# A Minibinder for CheW

The target is chemotaxis protein CheW from an unclassified Desulfuromonas.

Target sequence: MSEGNYEQILTFALCGRLYGVEVARIQEVVKAPEFYFIPRAGFPYAGAINFHGKVVPVLDLPAMIDPASKRRDKRVVVLHPDLCVLGFRVESIDGLVLLEADTIPGDKASGEEETYIRCRVDHENRELCLLDVEKLVSTLGESREPDRRKSWG

Starting binder: SPDDFTVRVIYTDPDGNEITTTLVDDDDPDPLKPVDEEVFTDADGNEITFALYKNKTLLITLKDPDGELDSMLPIKDVTKDATYTVPATLQ

Co-folded model of the target and the binder:
Amino acid sequence: MSEGNYEQILTFALCGRLYGVEVARIQEVVKAPEFYFIPRAGFPYAGAINFHGKVVPVLDLPAMIDPASKRRDKRVVVLHPDLCVLGFRVESIDGLVLLEADTIPGDKASGEEETYIRCRVDHENRELCLLDVEKLVSTLGESREPDRRKSWG
Amino acid sequence: SPDDFTVRVIYTDPDGNEITTTLVDDDDPDPLKPVDEEVFTDADGNEITFALYKNKTLLITLKDPDGELDSMLPIKDVTKDATYTVPATLQ
């Protein structure tokens, strides 16, 4: 019998790959019944949602990876607030899998060069790319460039 | 630490319908499955699942009548003999 600890992983499709995120990093997955415009916030935000009375900005994660991506799941993954007040959309939510905790490094794997991949694991003959949530949060936590418009008139 | 680990859940939907259930850690669990799981169907056909995992995660999922995931709510680091009231305890 295995003694190993397992982590629940939410799996989802993004731009031809299967990604996952530890459920421990998630506050909630919800349908997005309303999407509000965020003033002065363009790409990569899809907008914001009213999440239990709080405004949570939502990233368009497929657009960050491939600007031509068109598919969007109607649900939003809301990150645990200890990480960031932030949610994201994906192309399609896939399901829930369990991975041995010792196959899941806390930090980005040595030699992994893709920006938003923390590590890659094989699960049931498929490659599962664990999302680098810390990189995602740190990129958006940096100061934003002021919007410099080239306006026609 | 005791072998028997129990968690009680009080789930109340927006219409005021209440579900109370208790989940117990199994002595000899399959690590690829919840150590305990309870499934309820409401009057509208929505399916509510309460799943306790060995790593002390309580996962509450709601599926609509078509079986599509409507929401998923994890509660981490649940403790022995604790009661979790949902949604009033979520922050």

All structures and binding changes here are computed, and none has been confirmed by measurement.

## The contacts at target Y6 and Q8

Binder Y53 rests against target Q8 and L98, while binder L90 has no lasting contact. Does Y53→Q + L90→I gain or lose predicted affinity relative to the template, our best design so far? It loses affinity. Q53 hydrogen-bonds to target Q8 but leaves L98, and I90 only grazes target H52. Binder N55 also loses its hydrogen bonds to target Y6 and Q8, so the new bond may be a poor trade.

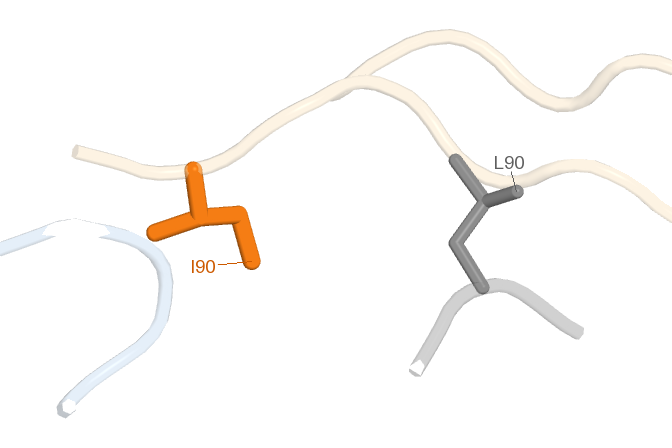
L90→I, with the old binder laid onto the new pose and no target residue near enough to draw; close-ups show old side chains gray, new ones orange and target residues blue. Throughout, dashed lines are the polar contacts of just the one model drawn; the text counts only contacts that most of the models share.

Binder L32 lies against target Y6, and binder D70 forms a salt bridge with target K31. Where should L32→N + D70→E rank in predicted binding? Below the template. N32 adds a hydrogen bond to Y6 and E70 keeps the bridge, so the contacts do not explain the loss.

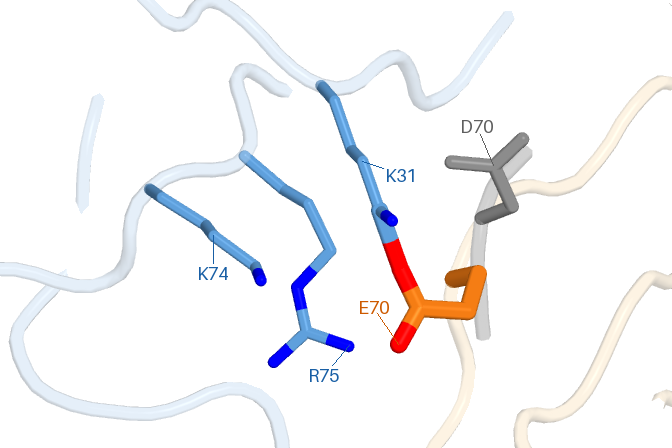
D70→E with target K31, K74 and R75.

## The strand along target V23 to K31

Near D70 and its salt bridge, binder P74 nestles against target V23, I26 and Q27. Is D70→F + P74→E expected to enhance binding? No, it reduces it sharply, and the complex cannot be modelled reliably. A charge beside nonpolar residues may be costly, but either substitution could be responsible.

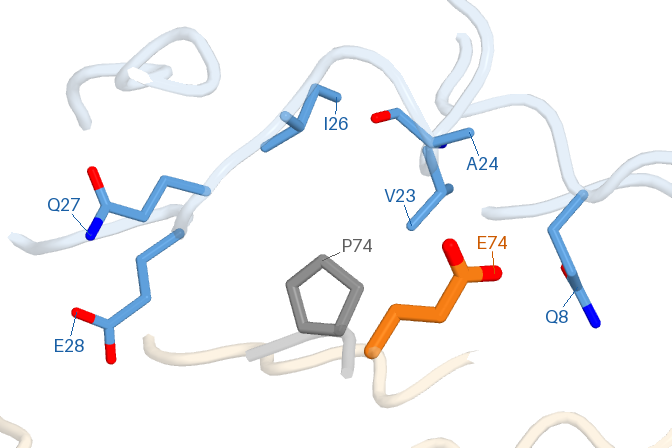
P74→E with target Q8, V23, A24, I26, Q27 and E28.

Does P74→F alone, at that same patch, strengthen or weaken the modelled complex? It weakens it greatly. F74 reaches target V23, I26 and L96, but binder M72 loses its hold on V23 and I26. The larger ring probably crowds out its neighbor.

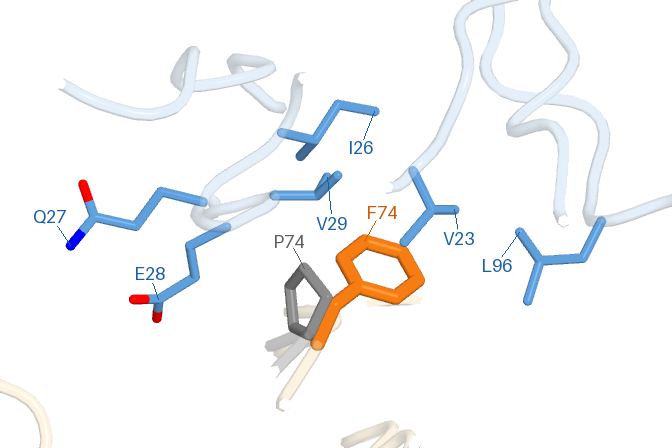
P74→F with target V23, I26, Q27, E28, V29 and L96.

Is D70→I, which gives up the salt bridge to target K31, a predicted upgrade? Yes, and it becomes the template. I70 makes a backbone-to-backbone hydrogen bond with K31. Isoleucine favors strand geometry, which may be worth more here than an exposed charge pair.

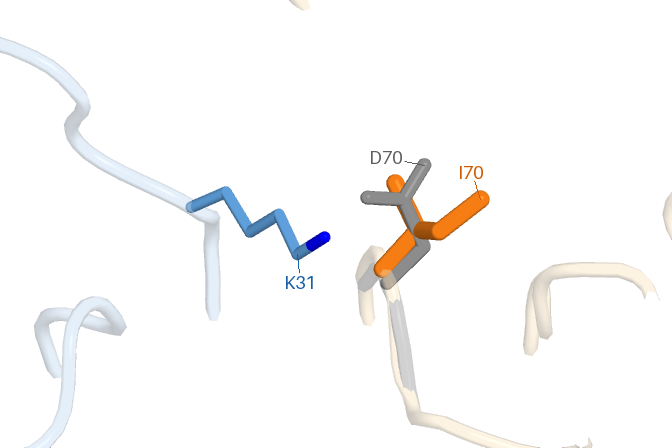
D70→I with target K31.

With Y53 on target Q8 and L98, and I70 bonded to target K31, does Y53→M + I70→V gain or lose computed affinity? It loses affinity. M53 keeps only Q8, and V70 touches K31 without the backbone bond. Both substitutions preserve nonpolar character, yet either may fit less well.

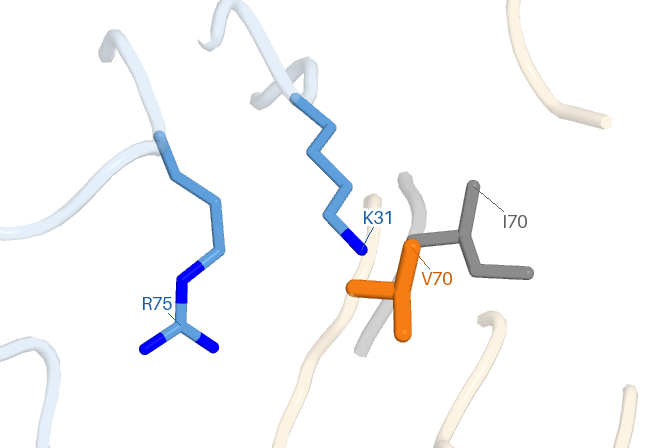
I70→V with target K31 and R75.

Binder M72 covers target V23, I26 and V29 and pairs with the V29 backbone, while P74 shares V23 and I26. How should M72→W + P74→W rank in the predictions? Far below the template. No trustworthy binding arrangement emerges, perhaps because two tryptophans cannot fit where the strands meet.

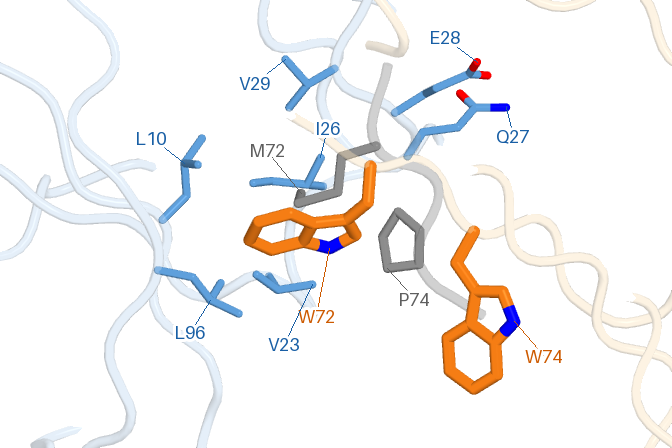
M72→W + P74→W, laid onto the earlier pose, with target L10, V23, I26, Q27, E28, V29 and L96.

## The strand and its surroundings

Binder E68 only brushes target R75, and in this template L90 rests on target F51 and H52. Does E68→Y + L90→I enhance predicted binding? No, it reduces it. Y68 lies against R75 and hydrogen-bonds to it, but I90 keeps just a faint touch on H52. That lost packing may outweigh the gain.

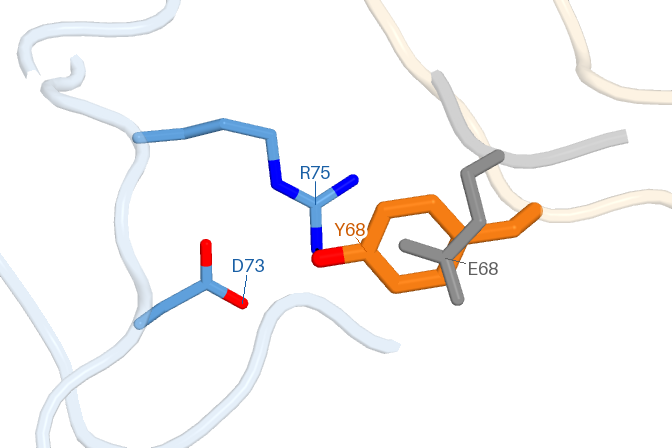
E68→Y with target D73 and R75.

Take E68 again, near target R75, along with P74 on target V23, I26 and Q27. Is E68→D + P74→L expected to strengthen or weaken the complex? It weakens it greatly. D68 finds no stable partner, while L74 touches target V23 and A24 and bonds to the Q27 backbone. The binder shifts, pulling its P31 off target Y6 and its Y53 off target L98, which probably costs more than the new bond repays.

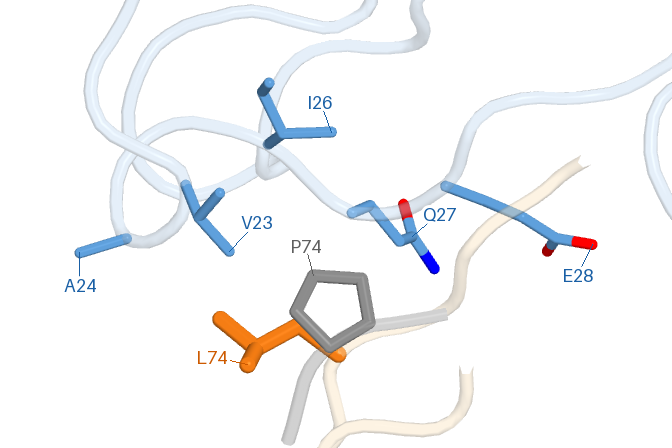
P74→L with target V23, A24, I26, Q27 and E28.

Binder T21, on the second strand, has no persistent contact with the target. Is T21→L a predicted upgrade? No, a large downgrade. L21 makes no lasting contact either, so the interface offers no explanation; an effect on the binder's own fold is possible.

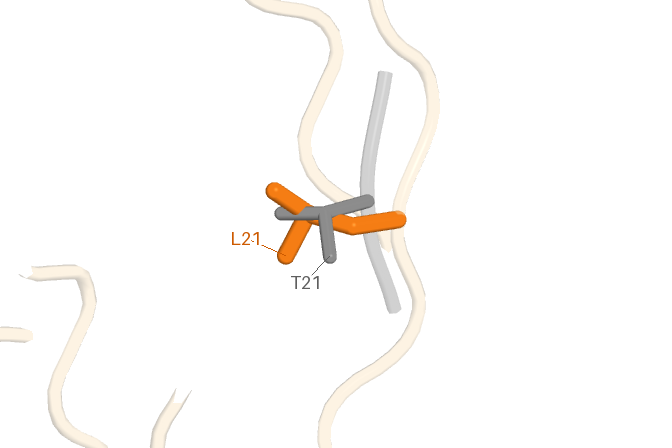
T21→L, with no target residue near enough to draw.

With E68 skimming target R75 and M72 covering target V23, I26 and V29, does E68→A + M72→R gain or lose predicted affinity? It loses a great deal, and no dependable model of the complex results. Burying arginine's charge among nonpolar residues is a plausible cause, though E68→A may contribute.

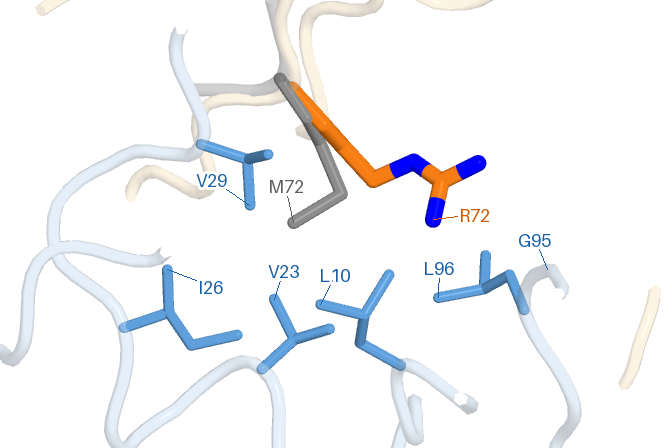
M72→R, laid onto the earlier pose, with target L10, V23, I26, V29, G95 and L96.

Where should Y53→G, which removes the ring lying on target Q8 and L98, rank in computed binding? Far below the template. G53 holds no contact, the binder moves, and both N55 and I70 lose hydrogen bonds to the target backbone. The ring appears to help seat the whole binder.

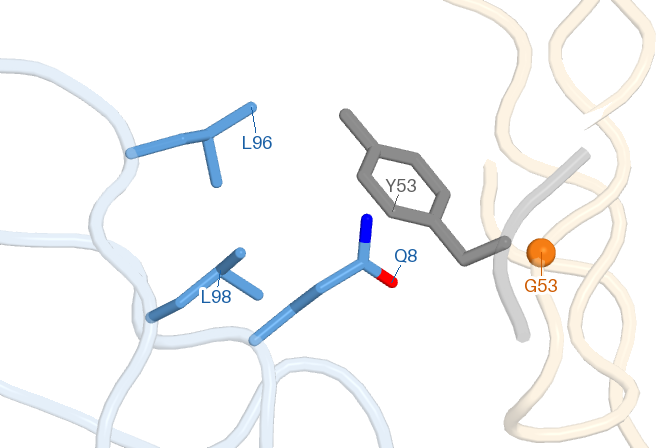
Y53→G with target Q8, L96 and L98.

Binder L62 has no regular target partner, whereas P74 meets target V23, I26 and Q27. Should we expect L62→E + P74→L to enhance binding? No, it reduces it sharply. E62 scarcely reaches target K31, L74 keeps only V23, and the binder slides away from contacts at target Y6, Q8 and L98. Both variants carrying L74 shift, which casts suspicion on the leucine without isolating it.

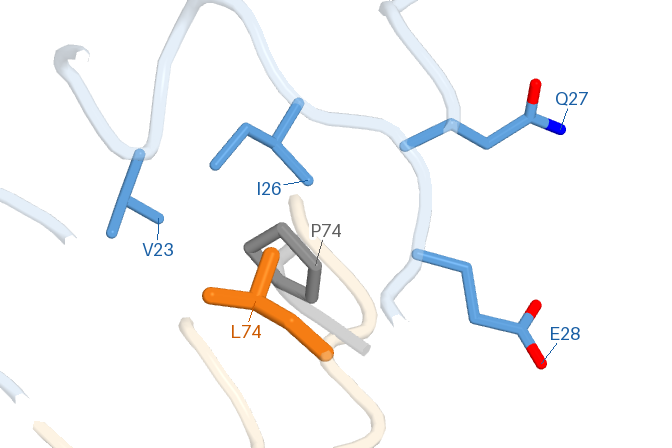
P74→L with target V23, I26, Q27 and E28.

## The patch around target G4, Y6 and L98

In this template, binder L32 touches target Y6 and L98, and binder P87 has no settled contact. Does L32→A + P87→K strengthen or weaken the modelled complex? It strengthens it, and both substitutions enter the template. A32 keeps Y6, and K87 lightly touches target E28 and H52. Binder L59, K76 and T89 gain contacts with target L96, H80 and E28, respectively. A smaller residue at 32, or a positive charge near E28, may help the binder settle, but we cannot separate the two.

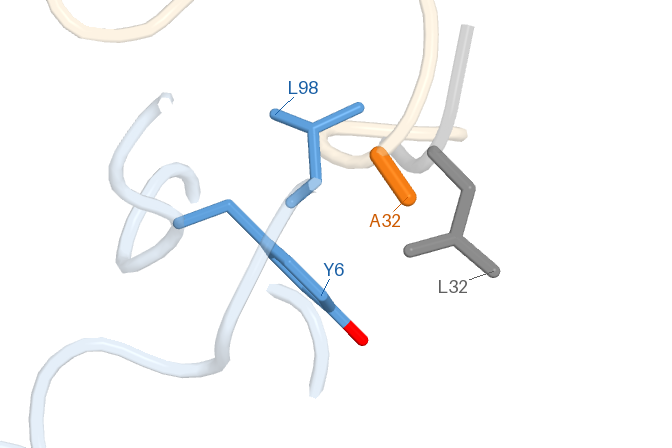
L32→A with target Y6 and L98.

Binder K54 sits in a loop against target G4. Is K54→I a predicted upgrade? No, a large downgrade. I54 makes only glancing contact with target S2 and G4. A branched, nonpolar side chain may suit this loop poorly, though so small a contact change hardly explains the size of the loss.

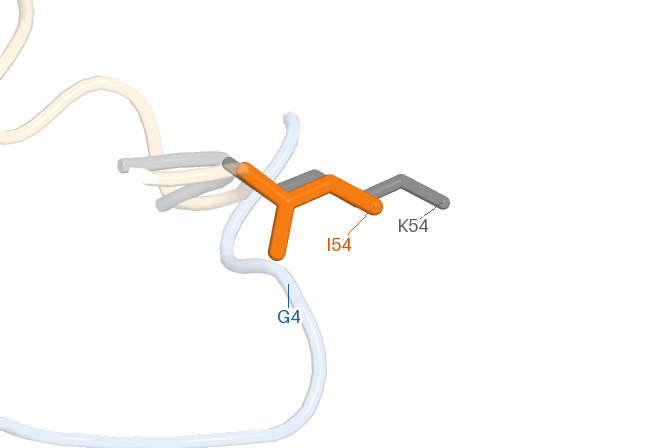
K54→I with target G4.

Y53 still lies on target Q8 and L98. Does Y53→Q by itself gain or lose predicted affinity? It loses heavily. Q53 hardly meets Q8, binder N55 loses its bonds to target Y6 and Q8, and binder L59 leaves target L96. As with methionine and glycine, the L98 contact disappears, suggesting that tyrosine's broad ring is what spans this site.

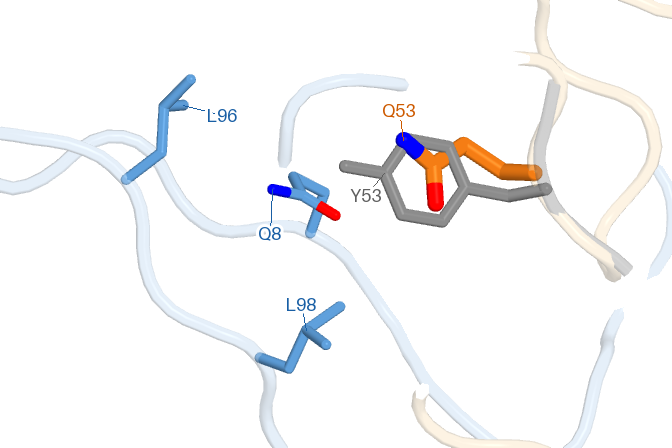
Y53→Q with target Q8, L96 and L98.

## What CheW asks of a binder

The best design carries L32→A + D70→I + P87→K. It is predicted to bind far better than the start, and its interface is modelled with confidence.

Final binder: SPDDFTVRVIYTDPDGNEITTTLVDDDDPDPAKPVDEEVFTDADGNEITFALYKNKTLLITLKDPDGELISMLPIKDVTKDATYTVKATLQ

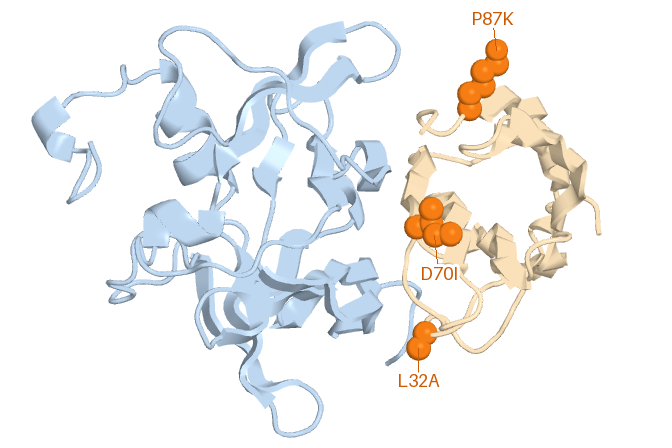
The final complex, with the target pale blue, the binder pale orange and side chains that differ from the start as orange spheres.

The predictions favor a binder strand running along target V23 to K31. It needs a flexible, nonpolar M72 over V23, I26 and V29, with its backbone paired to V29, and a compact P74 beside it. Against target K31, isoleucine at binder position 70 is preferred to aspartate.

At the second patch, the models favor aromatic Y53 across target Q8 and L98, polar N55 bonding to target Y6 and Q8, and K54 beside target G4. Alanine at binder position 32 suffices against Y6, at least alongside K87. At the edges, binder E68 forms a salt bridge with target R75, and binder T89 contacts target E28, V30, F51 and H52.

The predictions argue against bulky or charged replacements at binder positions 72 and 74, against removing the ring at 53, and against assuming that a residue without target contacts, such as T21, is free to change.